User: Which surface of the carrier domain-containing protein does this minibinder cover? Here are the starting sequences.
Target: MWDPQFEQILRDYLPFLSADEPLTEDINLREHGLDSLAMVELLANLENAFAVRFVDEALKLETFQSPGVLWSTLSGLTAANA
Starting binder, 68 residues: MSNKEKKERIIKMIKRLVRFFVLDVEEGGDNPDEVKDQLINRFKRRINDPEAVKLLEKLLKEKIKKLQ

Modelled complex:
Amino acid sequence: MWDPQFEQILRDYLPFLSADEPLTEDINLREHGLDSLAMVELLANLENAFAVRFVDEALKLETFQSPGVLWSTLSGLTAANA
Amino acid sequence: MSNKEKKERIIKMIKRLVRFFVLDVEEGGDNPDEVKDQLINRFKRRINDPEAVKLLEKLLKEKIKKLQ
């Protein structure tokens, strides 16, 4: 579904998700340890890895609800930069 | 990385932290002062920059005043 690099980066910010647990599109990111500082660091890594910038409209709590929402937001930004 | 580039990245981080703080407090219902203290403590442990810590604390306190 998503780029493997996205999952590799996202897992670094989910300390409560075991390495053998699947990263599904609907898991709750906050329940798996994604706090505000981690969100800011995650954004910076994704911006660098995918050569995008998260615009203010994307900087909302809903964006970090799940891997599916986050990937959809990131994909939209990548397409807009094309 | 130069000191200028490091400072610019820290400022960008602080601005985004303040933004998420306001969104979280406005939607959550948690005690804003407790959320502020937890965020500052985590930031301080991750970022070894006393000026950055003071700036973050100042901006969070200002936002709490506006919520009252």

Reply: It covers a greasy patch with a charged rim. Target helices supply L37, M39, V40, L43, L61 and F64, and a nearby loop adds L59. Around them lie the acids D35, E41 and E47 and the bases R30 and R53. The binder's first helix places M13, L17, F20 and L23 on the greasy part, while K12, R16 and D24 pair with target charges. From its second helix, R42 pairs with D35 and R46 with E41. All of this is computed: the structures are models and the outcomes are predictions drawn from them, not measurements. Below, edited positions are the binder's, and the partners they meet are the target's.

User: Take the first mutant: L to V at position 17, R to Q at position 42 and R to M at position 46. How does it fare?

Reply: It is inferior by the score, so the template stays as it is. V17 still meets the target's L37 and V40. Q42 keeps only a hydrogen bond to D35 where R42 had a salt bridge, and M46 touches L37 and E41 without pairing with the acid. A likely reason is the loss of two charge pairs, though the three swaps can't be separated.

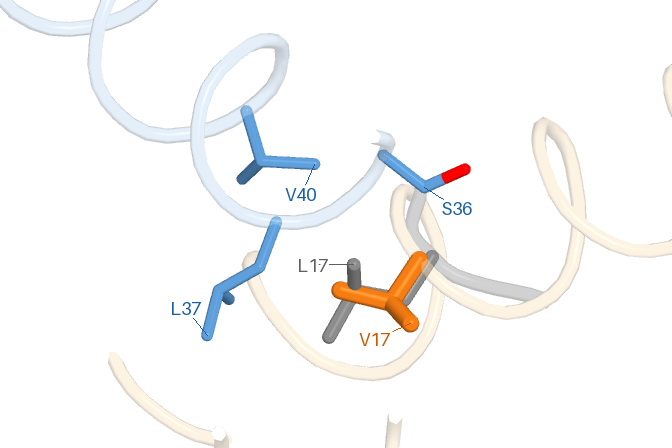
L17V beside target residues S36, L37 and V40, with the old side chain in gray, the new one in orange and the target in blue. Dashes in these pictures mark polar contacts in a single prediction; the text follows the consensus of the predictions, so the two can differ.

User: What does F to A at position 20 do?

Reply: The predicted effect is negative, and the swap is dropped. F20 lies against V40, L43, L59 and F64 of the target; A20 reaches only S36. The binder shifts in the model, and M13 loses V40, while E27 gains a salt bridge with R30. Presumably alanine is too small to fill the space the aromatic ring occupied.

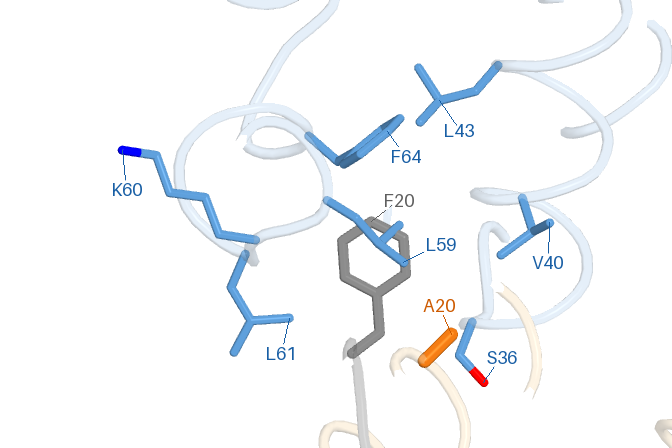
F20A, with target residues S36, V40, L43, L59, K60, L61 and F64.

User: And K to R at position 6?

Reply: This swap is predicted to be harmless, scoring about the same as the template, which is kept. Neither K6 nor R6 has a steady contact with the target, and both carry a positive charge, so little change is to be expected.

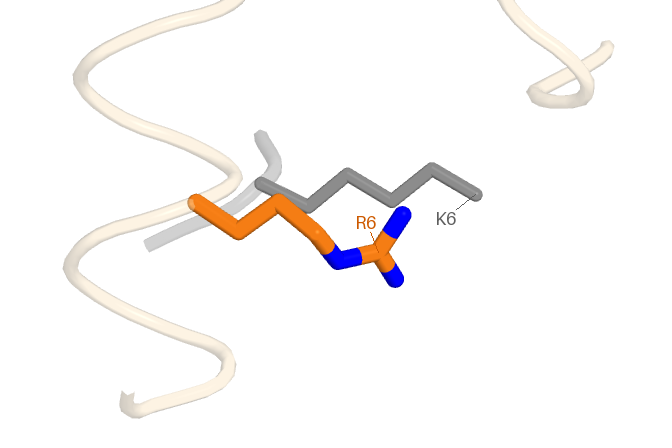
K6R, with no target residue close enough to be drawn.

User: Next, a mutant with two neighboring swaps: L to F at position 17 and F to M at position 20.

Reply: It is predicted to impair binding, and the template is unchanged. F17 keeps L37 and V40. M20 holds V40 and L59 and adds S36 and M39, but loses L43 and F64, and R16 also lets go of L43. The weaker hold on L43 and F64 may be the cost, though the pair can't be split.

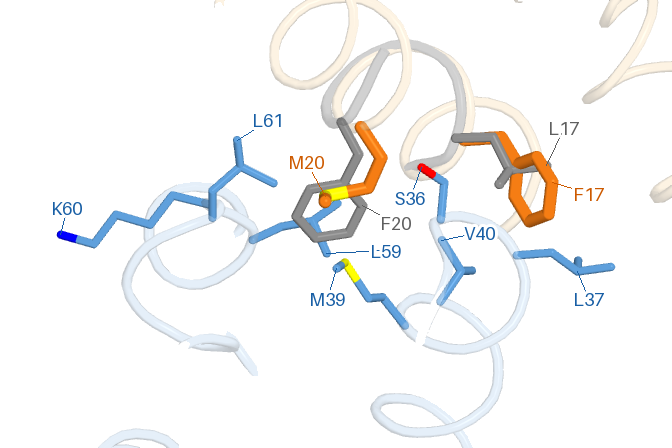
L17F and F20M, with target residues S36, L37, M39, V40, L59, K60 and L61.

User: What about M to Y at position 13?

Reply: It is predicted to be very harmful, and the template keeps its methionine. M13 rests on the target's V40. With Y13 the model no longer settles on a trustworthy placement, so there are no new contacts to read. One inference is that the bulkier, more polar tyrosine suits this spot poorly.

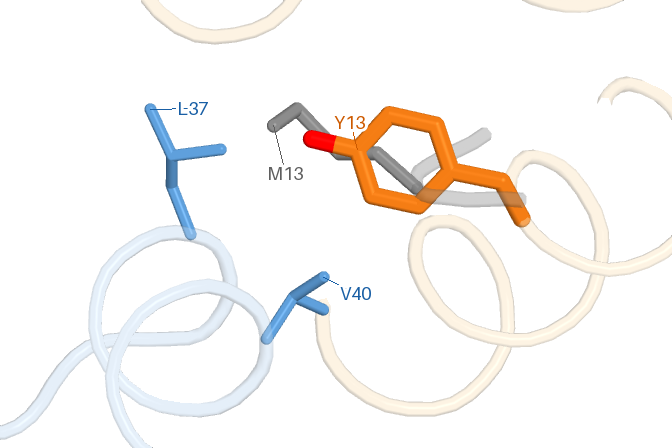
M13Y, with target residues L37 and V40.

User: Now three swaps at once: K to D at position 12, G to E at position 28 and R to K at position 42.

Reply: This mutant is superior by the score and becomes the new template, carrying D12, E28 and K42. K12 paired with the target's E47 but sat near the like-charged R53; D12 forms a salt bridge with R53 instead. K42 keeps the salt bridge to D35, and E28 has no steady contact. Turning a repulsion into an attraction at position 12 is a plausible cause, but the swaps arrive together.

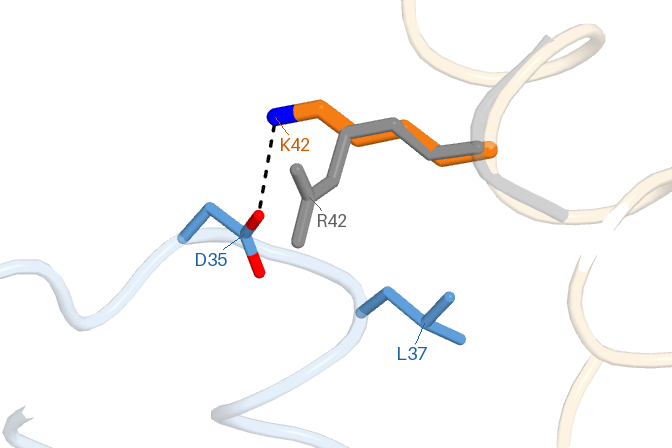
R42K, with target residues D35 and L37.

User: On that template, what follows from D to E at position 12, R to L at position 16 and L to F at position 17?

Reply: The predicted effect is strongly negative, and none of the three is kept. R16 touches V40 and L43, pairs with E47 and hydrogen-bonds to the backbone of F54, all despite lying near R53. The mutant has no reliable placement, so its contacts are unknown. Leucine can't replace the charge pair, which may matter, but the blame can't be assigned.

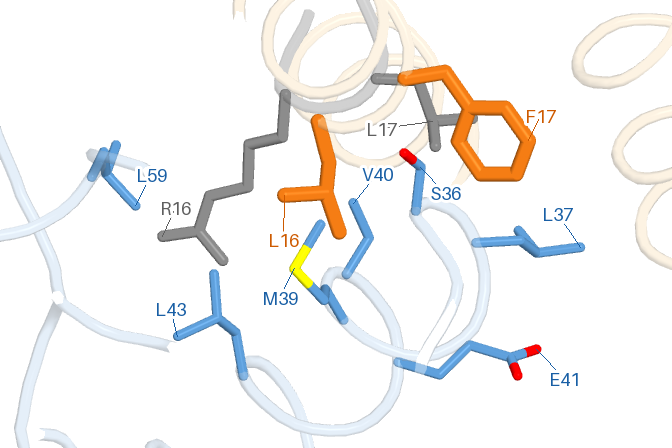
R16L and L17F laid onto the earlier pose, with target residues S36, L37, M39, V40, E41, L43 and L59.

User: How about M to T at position 13 together with E to N at position 27?

Reply: It scores as inferior, and the template stands. T13 still touches V40. N27 still touches L61 and no longer brings a negative charge near the target's E62. F20 loses a contact with K60. These contacts explain little; threonine's smaller, less greasy side chain may be a poorer match for V40.

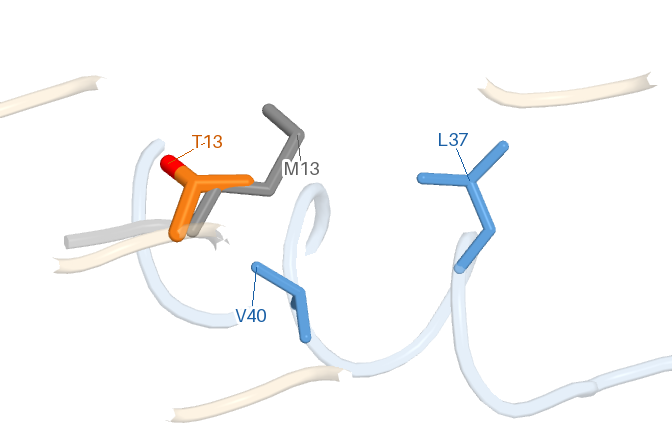
M13T, with target residues L37 and V40.

User: And L to E at position 17 with E to P at position 27?

Reply: Binding is predicted to be badly impaired, and both swaps are discarded. L17 sits against L37 and V40, and E27 against L61, but the mutant's model gives no dependable position for either replacement. A likely problem is a charge facing greasy residues at position 17, though proline, which disrupts helices, could be just as much to blame.

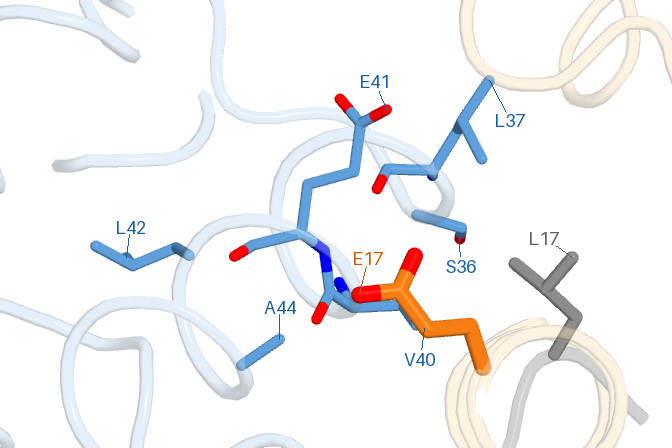
L17E laid onto the earlier pose, with target residues S36, L37, V40, E41, L42 and A44.

User: What of R to S at position 16, R to S at position 19, L to I at position 23 and R to H at position 46?

Reply: By the score this mutant is far inferior, and the template remains. The binder adopts a different pose. S16 bonds to the backbone of L59, S19 touches L61, I23 moves from L61 to R30, and H46 meets V40 and A44. The salt bridges to E47 and E41 are gone, a probable part of the loss, though four swaps share it.

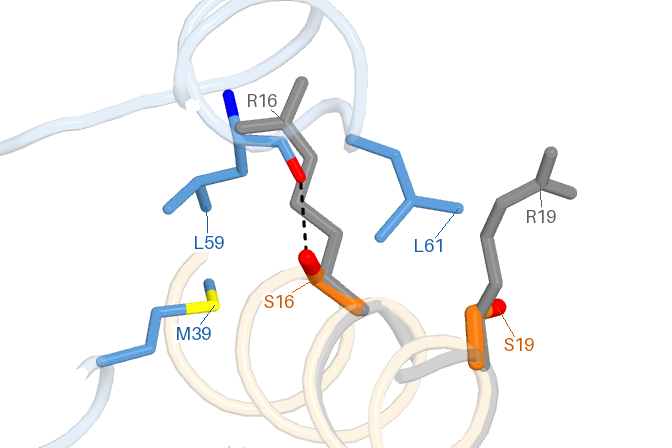
R16S and R19S, with the old binder laid onto the new pose, near target residues M39, L59 and L61.

User: What if position 16 changes alone, from R to Y?

Reply: That single swap is predicted to be very harmful, so R16 stays. The arginine combines greasy contact with V40 and L43, a salt bridge to E47 and a hydrogen bond to the backbone of F54. Y16 has no well-defined place in the model. Tyrosine offers bulk but no positive charge for E47, which is a reasonable inference for the drop.

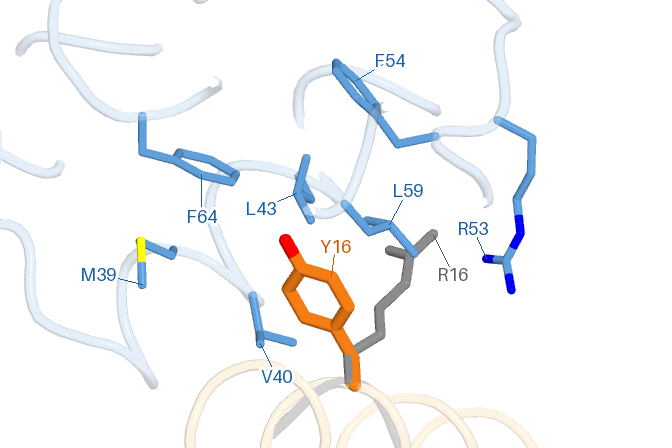
R16Y laid onto the earlier pose, with target residues M39, V40, L43, R53, F54, L59 and F64.

User: Does F to I at position 43 matter?

Reply: Yes, the predicted effect is negative, and F43 is retained. F43 only grazes the target's L37, whereas I43 rests on it more firmly. F20 loses K60. The gain at L37 doesn't fit the poorer result, so the contacts leave it unexplained.

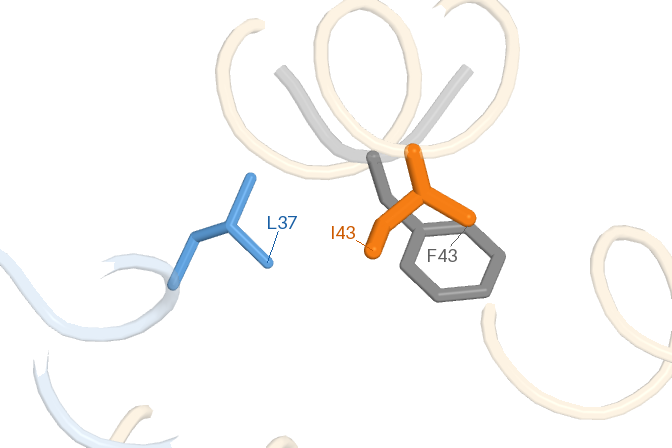
F43I, with target residue L37.

User: Consider R to H at position 19.

Reply: It is predicted to improve binding, and H19 joins the template. R19 hydrogen-bonds to the backbone of D56 and L59 and lies against L59. H19 keeps both contacts with L59 but gives up D56, and F20 again loses K60. On paper that is fewer contacts, so they don't account for the gain; they do suggest that the D56 bond is dispensable.

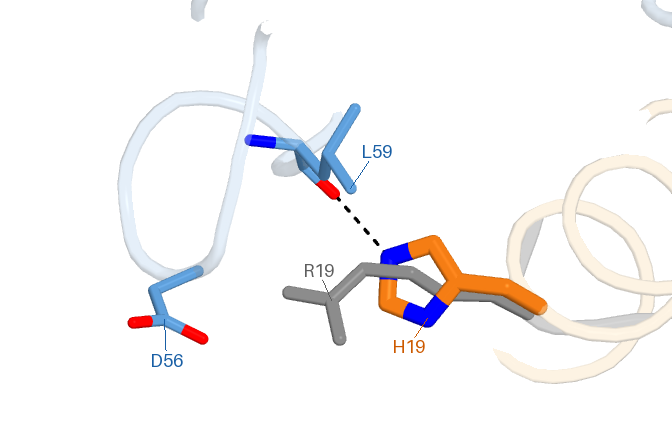
R19H, with target residues D56 and L59.

User: What about D to E at position 24 plus N to R at position 41?

Reply: This mutant is superior by the score, and both swaps are carried forward. E24 keeps the hydrogen bond to S36 that D24 has in the template, and position 41 has no steady target contact before or after. The acid is preserved, but nothing in the contacts shows where the improvement comes from.

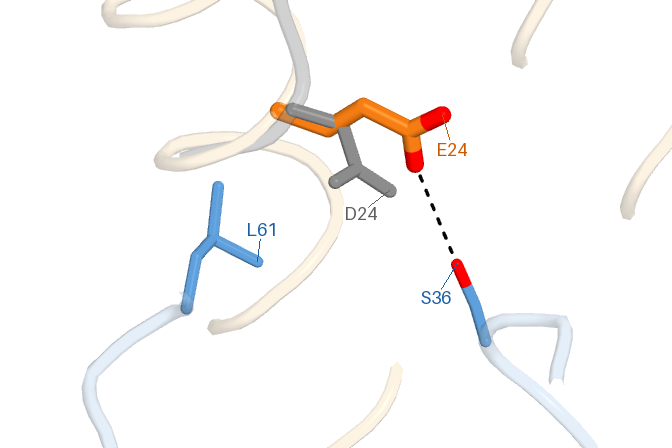
D24E, with target residues S36 and L61.

User: Next come four swaps: E to L at position 26, D to H at position 33, V to T at position 35 and K to A at position 44.

Reply: Together they are predicted to be helpful, and all four enter the template. None of these positions has a steady contact with the target, before or after. Nearby, E28 gains a contact with L61 as E27 loses its own. That exchange is too small to explain the result, and no single swap can claim it.

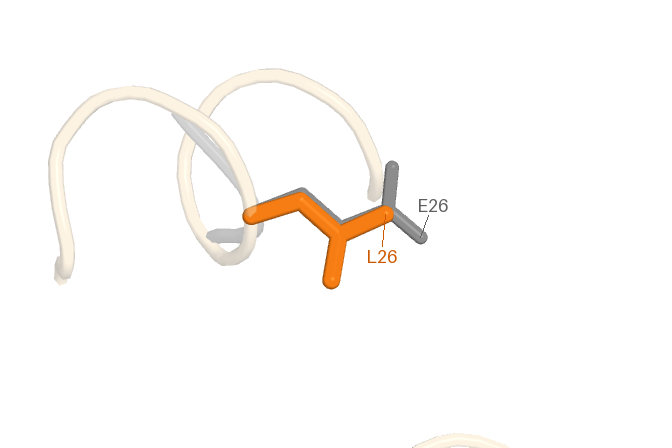
E26L, with no target residue close enough to be drawn.

User: And R to L at position 9, E to R at position 27, F to E at position 43 and R to I at position 46?

Reply: The mutant is predicted to be very harmful to binding, and the template is untouched. R46 lies along L37 and E41 and forms a salt bridge with E41; positions 27 and 43 make only light contact, and position 9 none. The new pose can't be trusted. Isoleucine can't pair with E41, a possible factor among four.

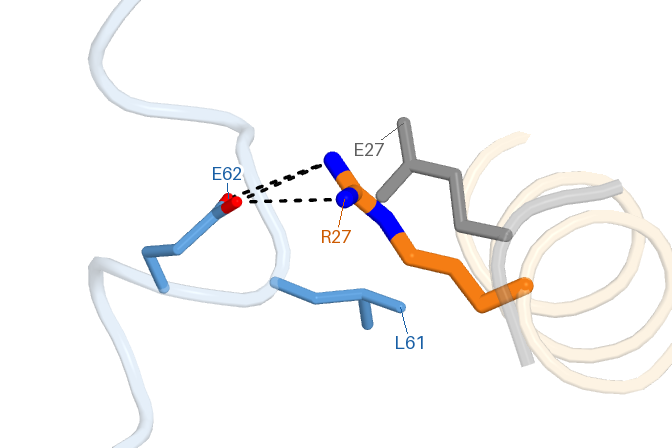
E27R, with target residues L61 and E62.

User: How does H to F at position 19 with F to L at position 20 compare?

Reply: Far inferior by the score, so H19 and F20 remain. F19 touches L59 but loses the hydrogen bond to its backbone. L20 keeps M39 alone, giving up V40, L43, L59 and F64. R16 also loses L43. The likeliest reason is the lost greasy contact around position 20, though position 19 changes too.

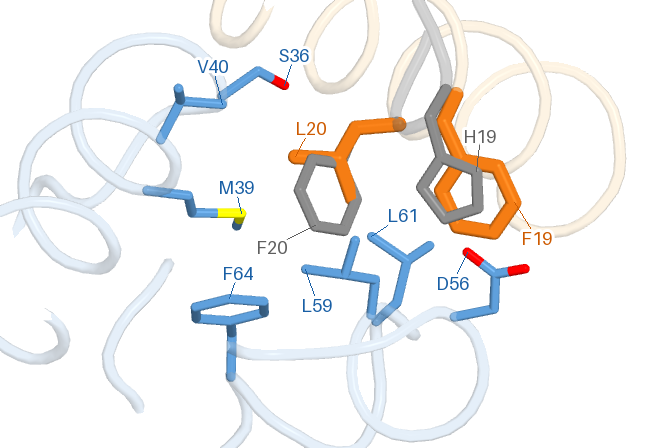
H19F and F20L, with target residues S36, M39, V40, D56, L59, L61 and F64.

User: What about D to H at position 12, R to T at position 16, L to M at position 17 and E to Y at position 27?

Reply: The predicted effect is strongly negative, and the template holds. D12 pairs with R53 and R16 with E47, while L17 covers L37 and V40. The mutant's placement is too uncertain to show what replaces them. Threonine has no charge to offer E47, which may contribute, but four swaps are mixed here.

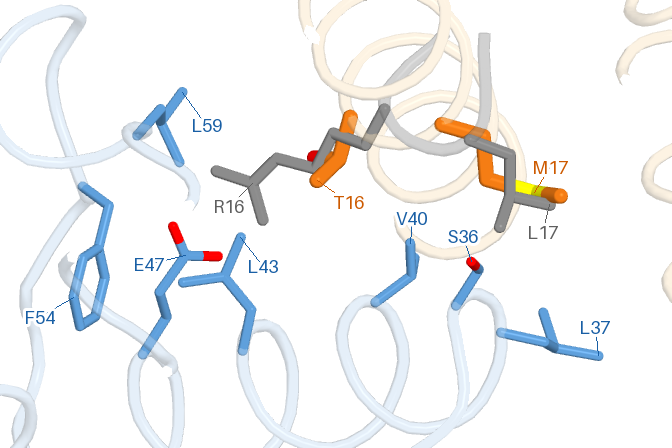
R16T and L17M, with target residues S36, L37, V40, L43, E47, F54 and L59.

User: And K to R at position 42?

Reply: It is predicted to impair binding severely, and K42 stays. R42 keeps the salt bridge to D35 and even adds contact with L37. Elsewhere, E34 gains a hydrogen bond to S36 and E28 loses L61. Charge is conserved, so the contacts don't explain so large a drop.

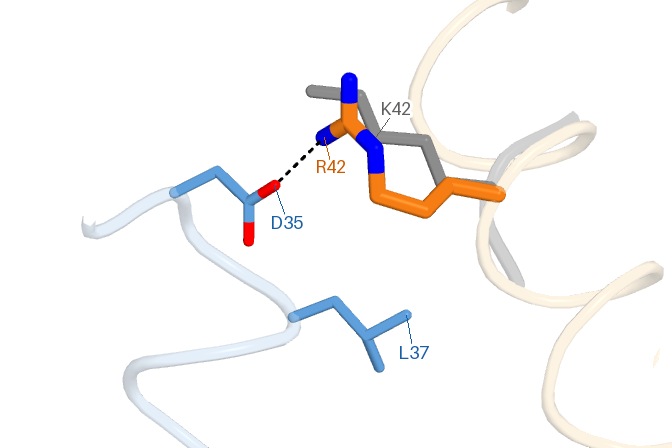
K42R, with target residues D35 and L37.

User: Which design is best overall, and what does this target want from a binder?

Reply: The best is the template built up from K12D, G28E, R42K, then R19H, then D24E and N41R, then E26L, D33H, V35T and K44A. It is predicted to be far superior to the start.
Final binder: MSNKEKKERIIDMIKRLVHFFVLEVLEEGDNPHETKDQLIRKFARRINDPEAVKLLEKLLKEKIKKLQ

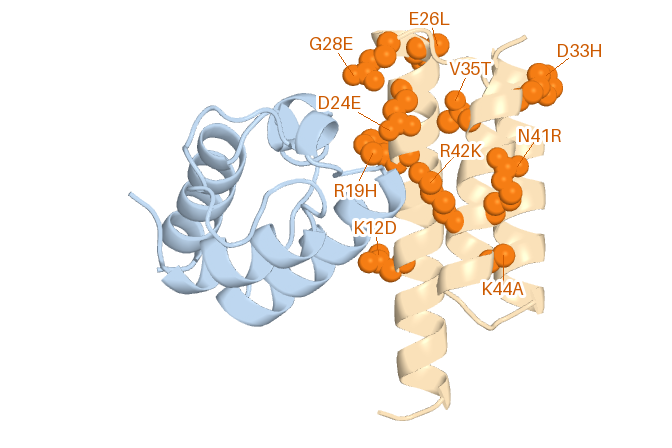
The whole final complex, with the target in pale blue, the binder in pale orange and the side chains that differ from the start as orange spheres.

The predictions favor a greasy center. Position 20 wants a large aromatic: F20 covers M39, V40, L43, L59 and F64, alanine alone is worse, and methionine and leucine do poorly in company. Position 13 favors methionine against V40, with tyrosine alone far worse. Leucine at 17 suits L37 and V40; every replacement fares worse, but always alongside other swaps.

Around that center, charges should match. Position 16 needs arginine, for E47 as well as for V40 and L43; tyrosine alone fails badly in the predictions, and leucine, serine and threonine do so in mixed mutants. An acid at 12 faces R53, and aspartate is the version in the best design. Arginine at 46 pairs with E41, though its replacements are never tested alone. Lysine at 42 is favored for D35, even over arginine, for reasons the contacts don't show. Histidine at 19 is enough to hold the backbone of L59. Glutamates at 24 and 28 reach S36, R30 and L61 in the final model, but their separate worth is unknown.

What to avoid, then, is shrinking the side chain at 20, removing the positive charge at 16 or putting tyrosine at 13. A charge at 17 also looks risky, with less certainty. Contact lists have limits too: several gains come from swaps that touch nothing on the target, and some losses keep nearly every contact.